Researcher: The target is dihydrofolate reductase from Bacteroidota: MKVTVIANVSANGRILMSDNPHHQLPPEAMEFYIQFVRQVGNVVIGLKTFENFLKFPSEVKALFNGIEIIILCNSPYTAEGYKTVGSPEEAIQYMSSKGVQQIAVGGGAGTFNAFIDKDLVTDIYFNINPLITGAGATFGNNSELNSKFTPKNQTLKNGFIQLYLTKE

The starting minibinder is: RSLAELDPNDPEDRARAGLINQYMQAAQVALRLFREELRRAGDPENAARLDREFKERLEKGSREFMAEV

In silico complex, binder last:
Amino acid sequence: MKVTVIANVSANGRILMSDNPHHQLPPEAMEFYIQFVRQVGNVVIGLKTFENFLKFPSEVKALFNGIEIIILCNSPYTAEGYKTVGSPEEAIQYMSSKGVQQIAVGGGAGTFNAFIDKDLVTDIYFNINPLITGAGATFGNNSELNSKFTPKNQTLKNGFIQLYLTKE
Amino acid sequence: RSLAELDPNDPEDRARAGLINQYMQAAQVALRLFREELRRAGDPENAARLDREFKERLEKGSREFMAEV
Repeated sequence: MKVTVIANVSANGRILMSDNPHHQLPPEAMEFYIQFVRQVGNVVIGLKTFENFLKFPSEVKALFNGIEIIILCNSPYTAEGYKTVGSPEEAIQYMSSKGVQQIAVGGGAGTFNAFIDKDLVTDIYFNINPLITGAGATFGNNSELNSKFTPKNQTLKNGFIQLYLTKE
Repeated sequence: RSLAELDPNDPEDRARAGLINQYMQAAQVALRLFREELRRAGDPENAARLDREFKERLEKGSREFMAEV
């Protein structure tokens, strides 16, 4: 099972969210995210990210038509037509039981780190933005984790450098 | 309520501005992807009308979203 994180980070490794008050993400970063999730056919997101998604107009939500959205939440939550999981392992087990071979992890920061800290991430699209900030969560919080990745590709985009990394 | 009316010193208005910016970016991606579909479809007689209609729906959705935020 491929577990692929798509994350925007500062040059010093802080997670940048699309609603960041200090840095507007480049448009190509959002476009890549949406196109990759559409290609994979699924995405795991946190509850807050899902609640923001529900507020979007039909034309924007339609970008995700036919995509299975899975909600990672550690408290009781249900939404009709959507799967909620309590852990990254449950997300992987649920999707694996359906014959899915790749899941996309779409954030926010808590969701990224839930997968990272358990050493469950196999692939990373890492959009490095050209700023240094003390704000935002770190990418990974488990001080005992020493997971190594092989760089497979790098691409200079308009406003960021994209790295593609695979777990060794 | 327009983005210019938000108070940058109010935490709730900062959150609203962030959500609005997120929506605006997603809408631009939606429009770009739709225009690519129009080009692939090869229907030049209807392309300008369809582009205008889609853009109008996005703008209407923007106004409704802003009213809820």

Modeller: All structures and binding effects here are predicted from modelled interfaces, not measured.

Researcher: Tyr23, on the binder's first helix, lies against target Phe56, Pro57 and Val60. Say we engineer in Y23E. Gain, loss, or no real change in binding?

Modeller: A large predicted loss, so the start remains the running best. The variant cannot be placed reliably on the target, which leaves no contacts to explain why.

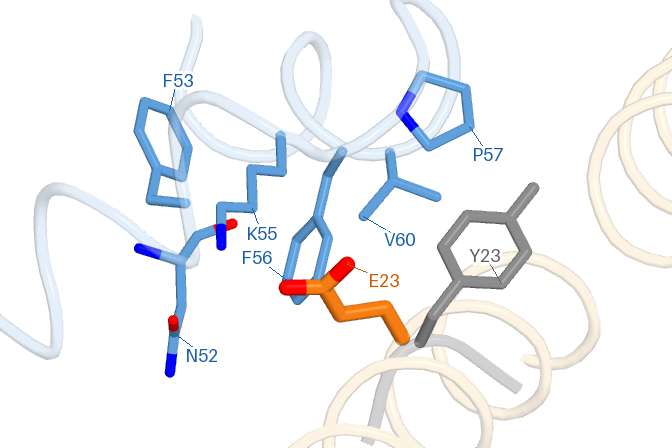
Y23E is overlaid on the earlier design's pose, with the old side chain gray, the new one orange and target residues, including Phe56, Pro57 and Val60, blue. Each close-up shows one of several predicted models, with close polar atoms joined by dashes; the discussion ignores those that don't recur across predictions.

Researcher: On the same helix, Ala30 touches target Leu63. What happens to binding if we go with A30L?

Modeller: It is predicted to weaken. Leucine reaches target Glu59 as well as Leu63, but binder Arg57 and Leu58 lose their packing against Glu59. The added bulk may crowd them out.

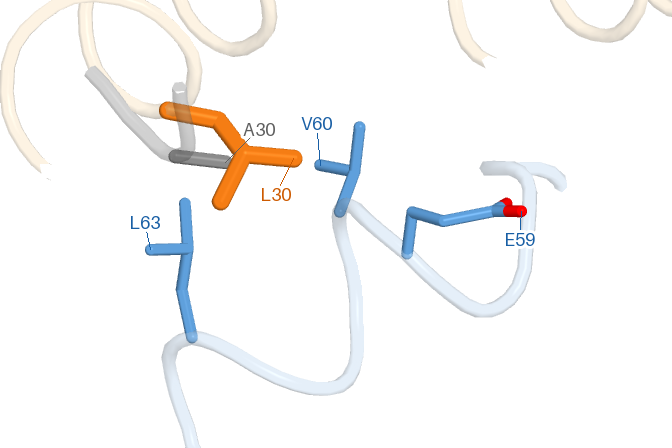
A30L is shown with target Glu59, Val60 and Leu63.

Researcher: Binder Val29 sits against target Met30, Glu31 and Ile34. Any binding penalty from V29H?

Modeller: Yes, a predicted penalty, and no dependable bound arrangement emerges. A larger, more polar ring may suit this partly greasy patch less well than compact valine.

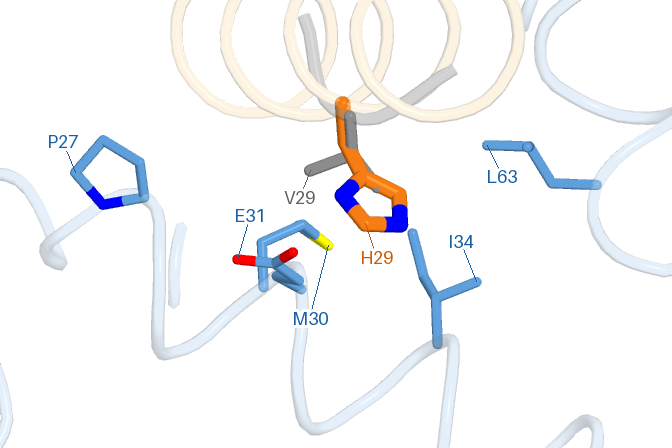
V29H is shown with target Met30, Glu31 and Ile34.

Researcher: Arg32, on the binder's first helix, rests against target Glu31 and forms a salt bridge with it. Say we make R32K. Gain, loss, or no real change?

Modeller: A large predicted gain, and R32K enters the running best. Lysine keeps both interactions, while binder Arg14 picks up target Pro21 and binder Gln25 picks up target Met30. Perhaps the slimmer cation lets the helix settle better without giving up the charge pair.

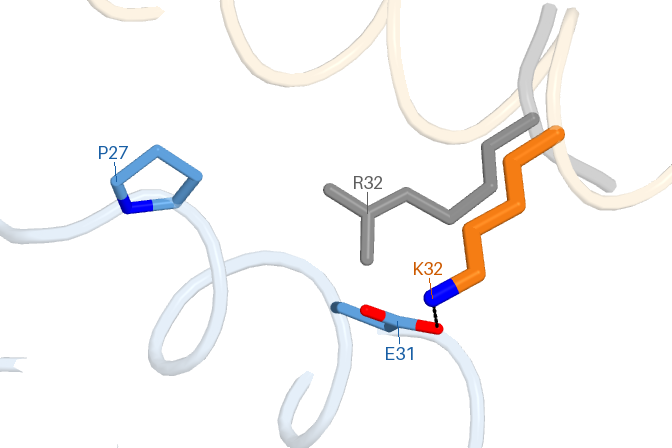
R32K is shown with target Pro27 and Glu31.

Researcher: Next door, binder Leu33 contacts target Gln35 and Arg38. What happens with L33F?

Modeller: Nothing really; predicted binding is roughly unchanged, so leucine stays. The ring keeps those partners and adds target Leu63. Binder Val29 and Phe54 gain target Leu63 and Glu59 respectively, while binder Arg14 loses target Pro21. More contact need not mean a better fit.

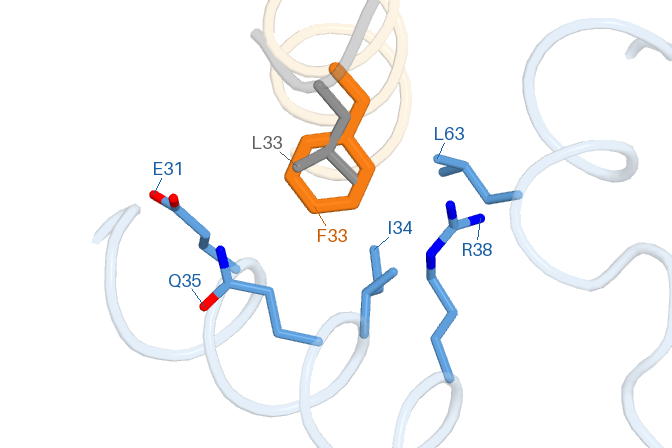
L33F is shown with target Gln35, Arg38 and Leu63.

Researcher: Ser62, on the binder's second helix, has no consistent contact with the target. Any penalty from S62H?

Modeller: None; it's a predicted bonus, and S62H joins R32K in the running best. Histidine finds no lasting partner either, though binder Arg14 shifts from target Pro21 to Asp19. The contacts don't explain the gain, which may be indirect.

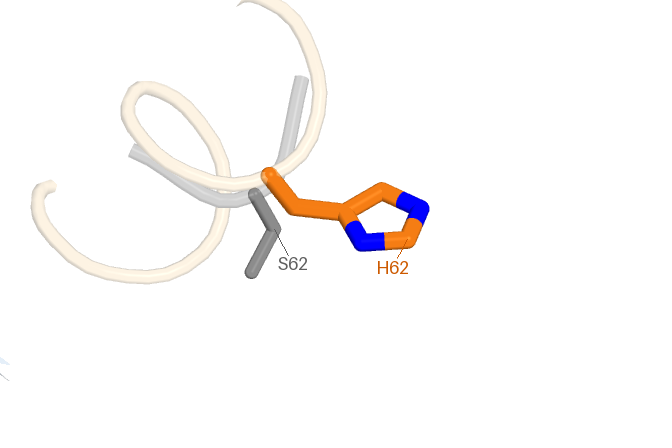
S62H is shown with no target residue near enough to draw.

Researcher: Ala27, on the binder's first helix, only grazes target Val60. Say we introduce A27V. Gain, loss, or no real change?

Modeller: A predicted loss. Valine still only grazes Val60, and binder Arg14 loses target Asp19. Beta-branched valine favors helices less than alanine does, so it may pay that cost without earning extra packing.

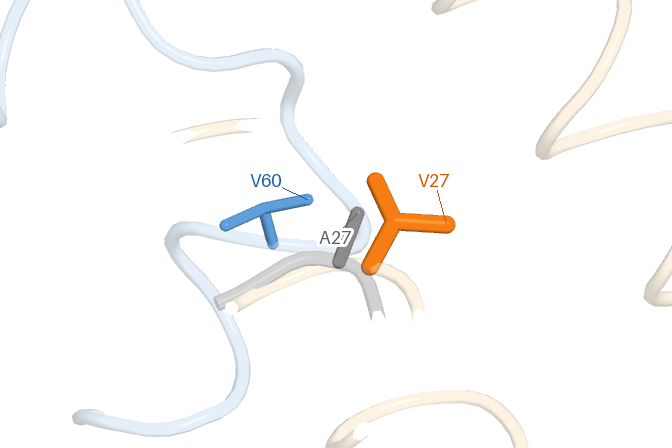
A27V is shown with target Val60.

Researcher: Binder Ala26 lightly brushes target Met30, Ile34, Phe56, Val60 and Leu63. What happens if we go with A26L?

Modeller: Computed binding is about the same, so alanine stays. Leucine makes fuller contact with that whole hydrophobic group. Binder Asn21 gains a hydrogen bond to the backbone of target Asn20, and binder Gln22 replaces Arg14 against target Asp19. There seems to be room here, but no clear reward for filling it.

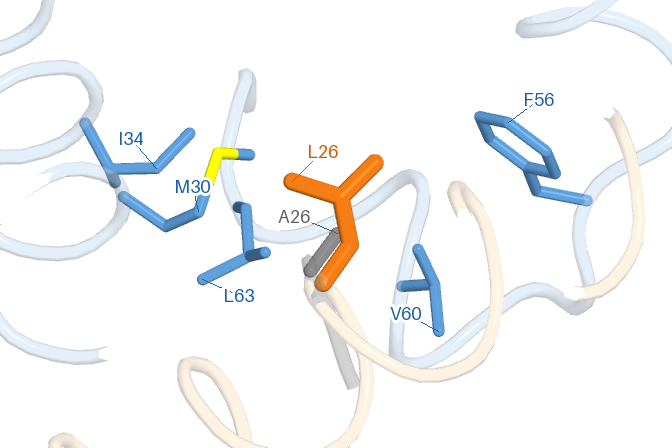
A26L is shown with target Met30, Ile34, Phe56, Val60 and Leu63.

Researcher: Leu58, on the binder's second helix, leans on target Glu59. Any penalty from L58F?

Modeller: None predicted, and no bonus either, so the mutation is not kept. The ring merely skims target Glu59 and Val60, and binder Arg14 loses target Asp19. The larger side chain apparently finds nowhere to bury itself.

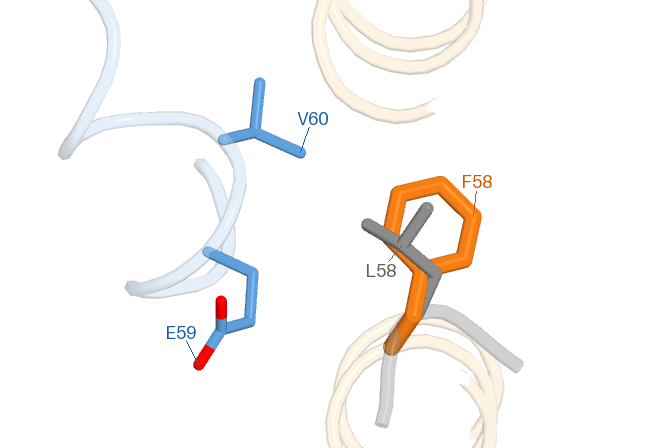
L58F is shown with target Glu59 and Val60.

Researcher: Binder Tyr23 still lies against target Phe56, Pro57 and Val60. Say we remove its hydroxyl with Y23F. Gain, loss, or no real change?

Modeller: A loss, as modelled. Phenylalanine keeps the same partners, while binder Arg14 moves from target Asp19 to Pro21. A polar tip may help at this position, though no specific hydrogen bond accounts for it.

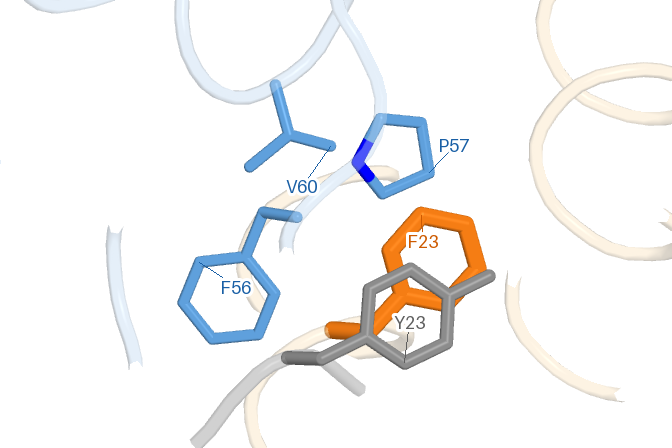
Y23F is shown with target Phe56, Pro57 and Val60.

Researcher: Arg57, on the binder's second helix, rests against target Glu59. What happens with R57Y?

Modeller: Predicted binding gets weaker. Tyrosine still meets Glu59. Binder Gln22 and Ala26 gain target Met30 and Val60 respectively, and binder Arg14 trades target Asp19 for Pro21. A rigid ring may fit here less well than a flexible chain, but the contacts don't settle it.

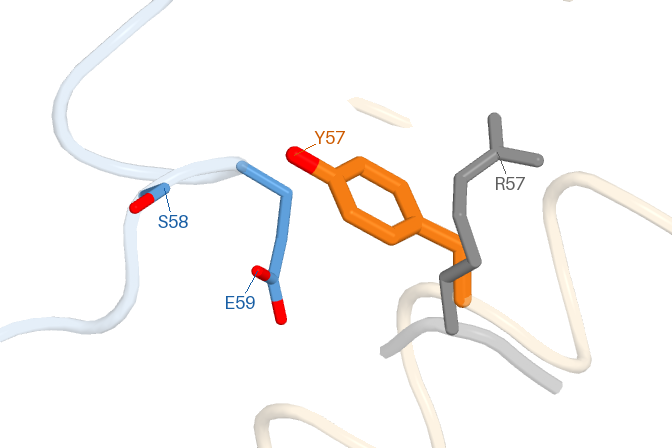
R57Y is shown with target Ser58 and Glu59.

Researcher: Further along that helix, Phe65 contacts target Lys55 and Pro57. Any penalty from F65I?

Modeller: Yes, a large predicted penalty. Isoleucine keeps Pro57 but loses Lys55, and binder Arg14 loses target Asp19. The broad, flat ring probably covers this target loop in a way a shorter, branched side chain cannot.

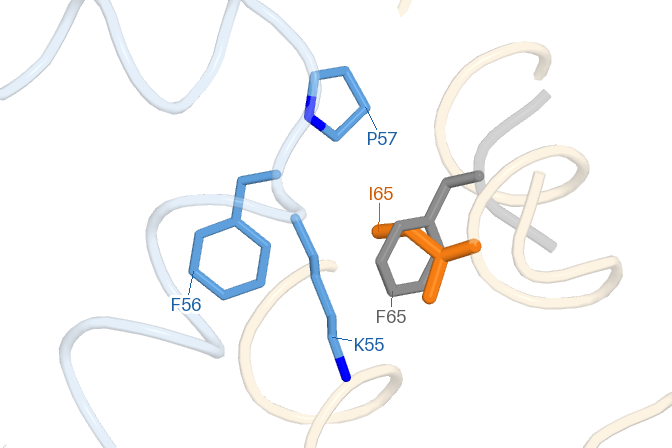
F65I is shown with target Lys55, Phe56 and Pro57.

Researcher: Back at binder Leu58, which sits against target Glu59, say we make L58A. Gain, loss, or no real change?

Modeller: No real change is predicted, and leucine stays. Alanine hardly reaches Glu59. The backbone of binder Gly18 gains a hydrogen bond to target Ser18, binder Gln22 meets target Met30, and binder Arg14 swaps target Asp19 for Pro21. With both larger and smaller residues tolerated, this side chain seems to contribute little.

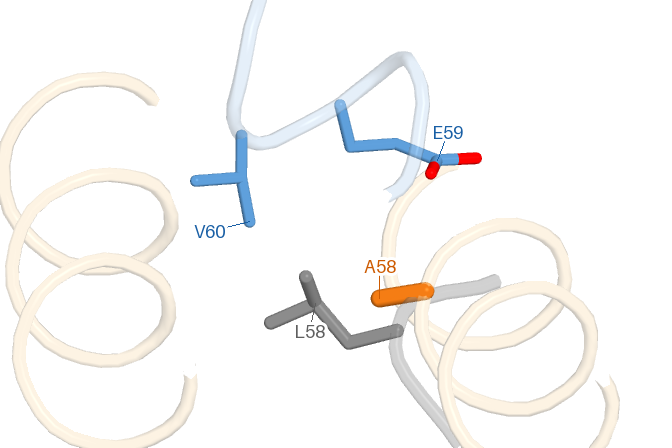
L58A is shown with target Glu59 and Val60.

Researcher: Glu37, on the binder's first helix, has no regular partner on the target. What happens with E37M?

Modeller: Expected binding is roughly unchanged, so glutamate stays. Methionine doesn't engage the target either, which probably explains the indifference. Binder Arg14, Gly18 and Gln22 change contacts as in the previous step.

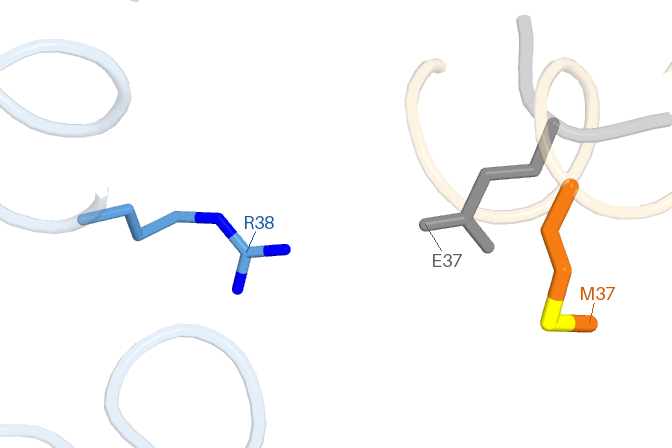
E37M is shown with target Arg38.

Researcher: In the running best, which carries R32K and S62H, Tyr23 contacts target Phe56, Pro57 and Val60. Any penalty from Y23E here?

Modeller: None; it's a predicted bonus, and Y23E is carried forward. Glutamate keeps Phe56 and Pro57 but gives up Val60. Binder Gln22 gains target Met30, binder Gln25 gains target Pro27, and binder Arg14 moves from target Asp19 to Pro21. The same mutation fares far worse in the starting design, so R32K, S62H or both may steady the complex enough to accommodate it.

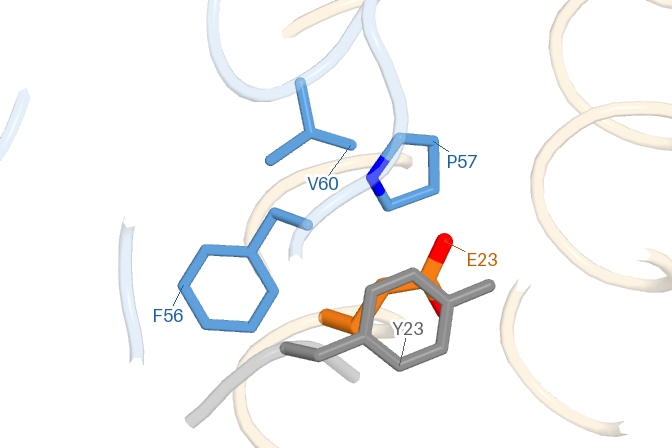
Y23E is shown with target Phe56, Pro57 and Val60.

Researcher: Binder Arg57 now both touches target Glu59 and forms a salt bridge with it. Say we reverse the charge with R57E. Gain, loss, or no real change?

Modeller: No real change in predicted binding, so arginine stays. Glutamate still lies against Glu59 despite their like charges. The salt bridge therefore looks dispensable, and tyrosine's penalty more likely reflects shape than lost charge.

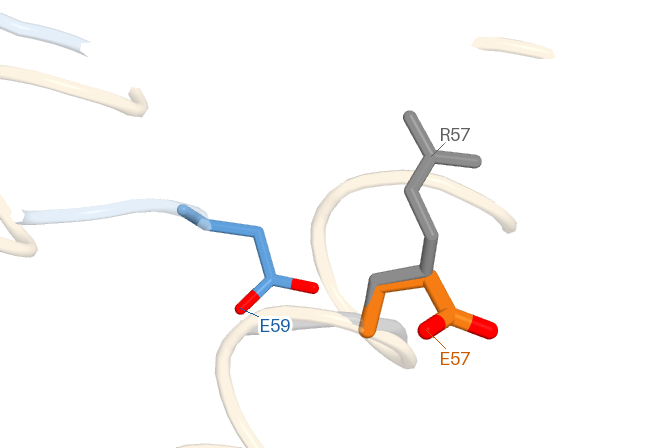
R57E is shown with target Glu59.

Researcher: Which design comes out best overall?

Modeller: The one with Y23E, R32K and S62H. It is predicted to bind far better than the start, with a confidently modelled interface. Its sequence is: RSLAELDPNDPEDRARAGLINQEMQAAQVALKLFREELRRAGDPENAARLDREFKERLEKGHREFMAEV

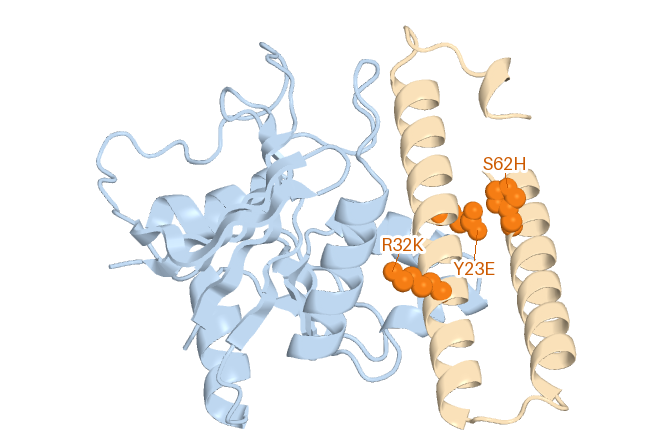
The final complex is shown with the target pale blue, the binder pale orange and the Y23E, R32K and S62H side chains as orange spheres.

Researcher: What does this target want from a binder?

Modeller: The predictions most strongly favor lysine at binder position 32, paired with target Glu31, and an aromatic ring at 65, across target Lys55, Phe56 and Pro57. On the binder's first helix they favor compact Val29 against target Glu31 and Ile34, small Ala30 against target Leu63, and alanine at 27. Binder His62 helps without a consistent target contact. Glutamate is favored at binder position 23 with Lys32 and His62 present, but strongly disfavored when both are absent.

Binder Arg14, Leu19, Gln22 and Gln25 also line the modelled interface, with Gln25 hydrogen bonding to the backbone of target Leu25, but their preferences are untested. Binder positions 26, 33, 37 and 58 tolerate the substitutions tried, and 57 accepts either charge.

The predictions argue against histidine at 29, leucine at 30, valine at 27, phenylalanine at 23, tyrosine at 57 and especially isoleucine at 65. Simply adding hydrophobic bulk brings no predicted gain at any position tried.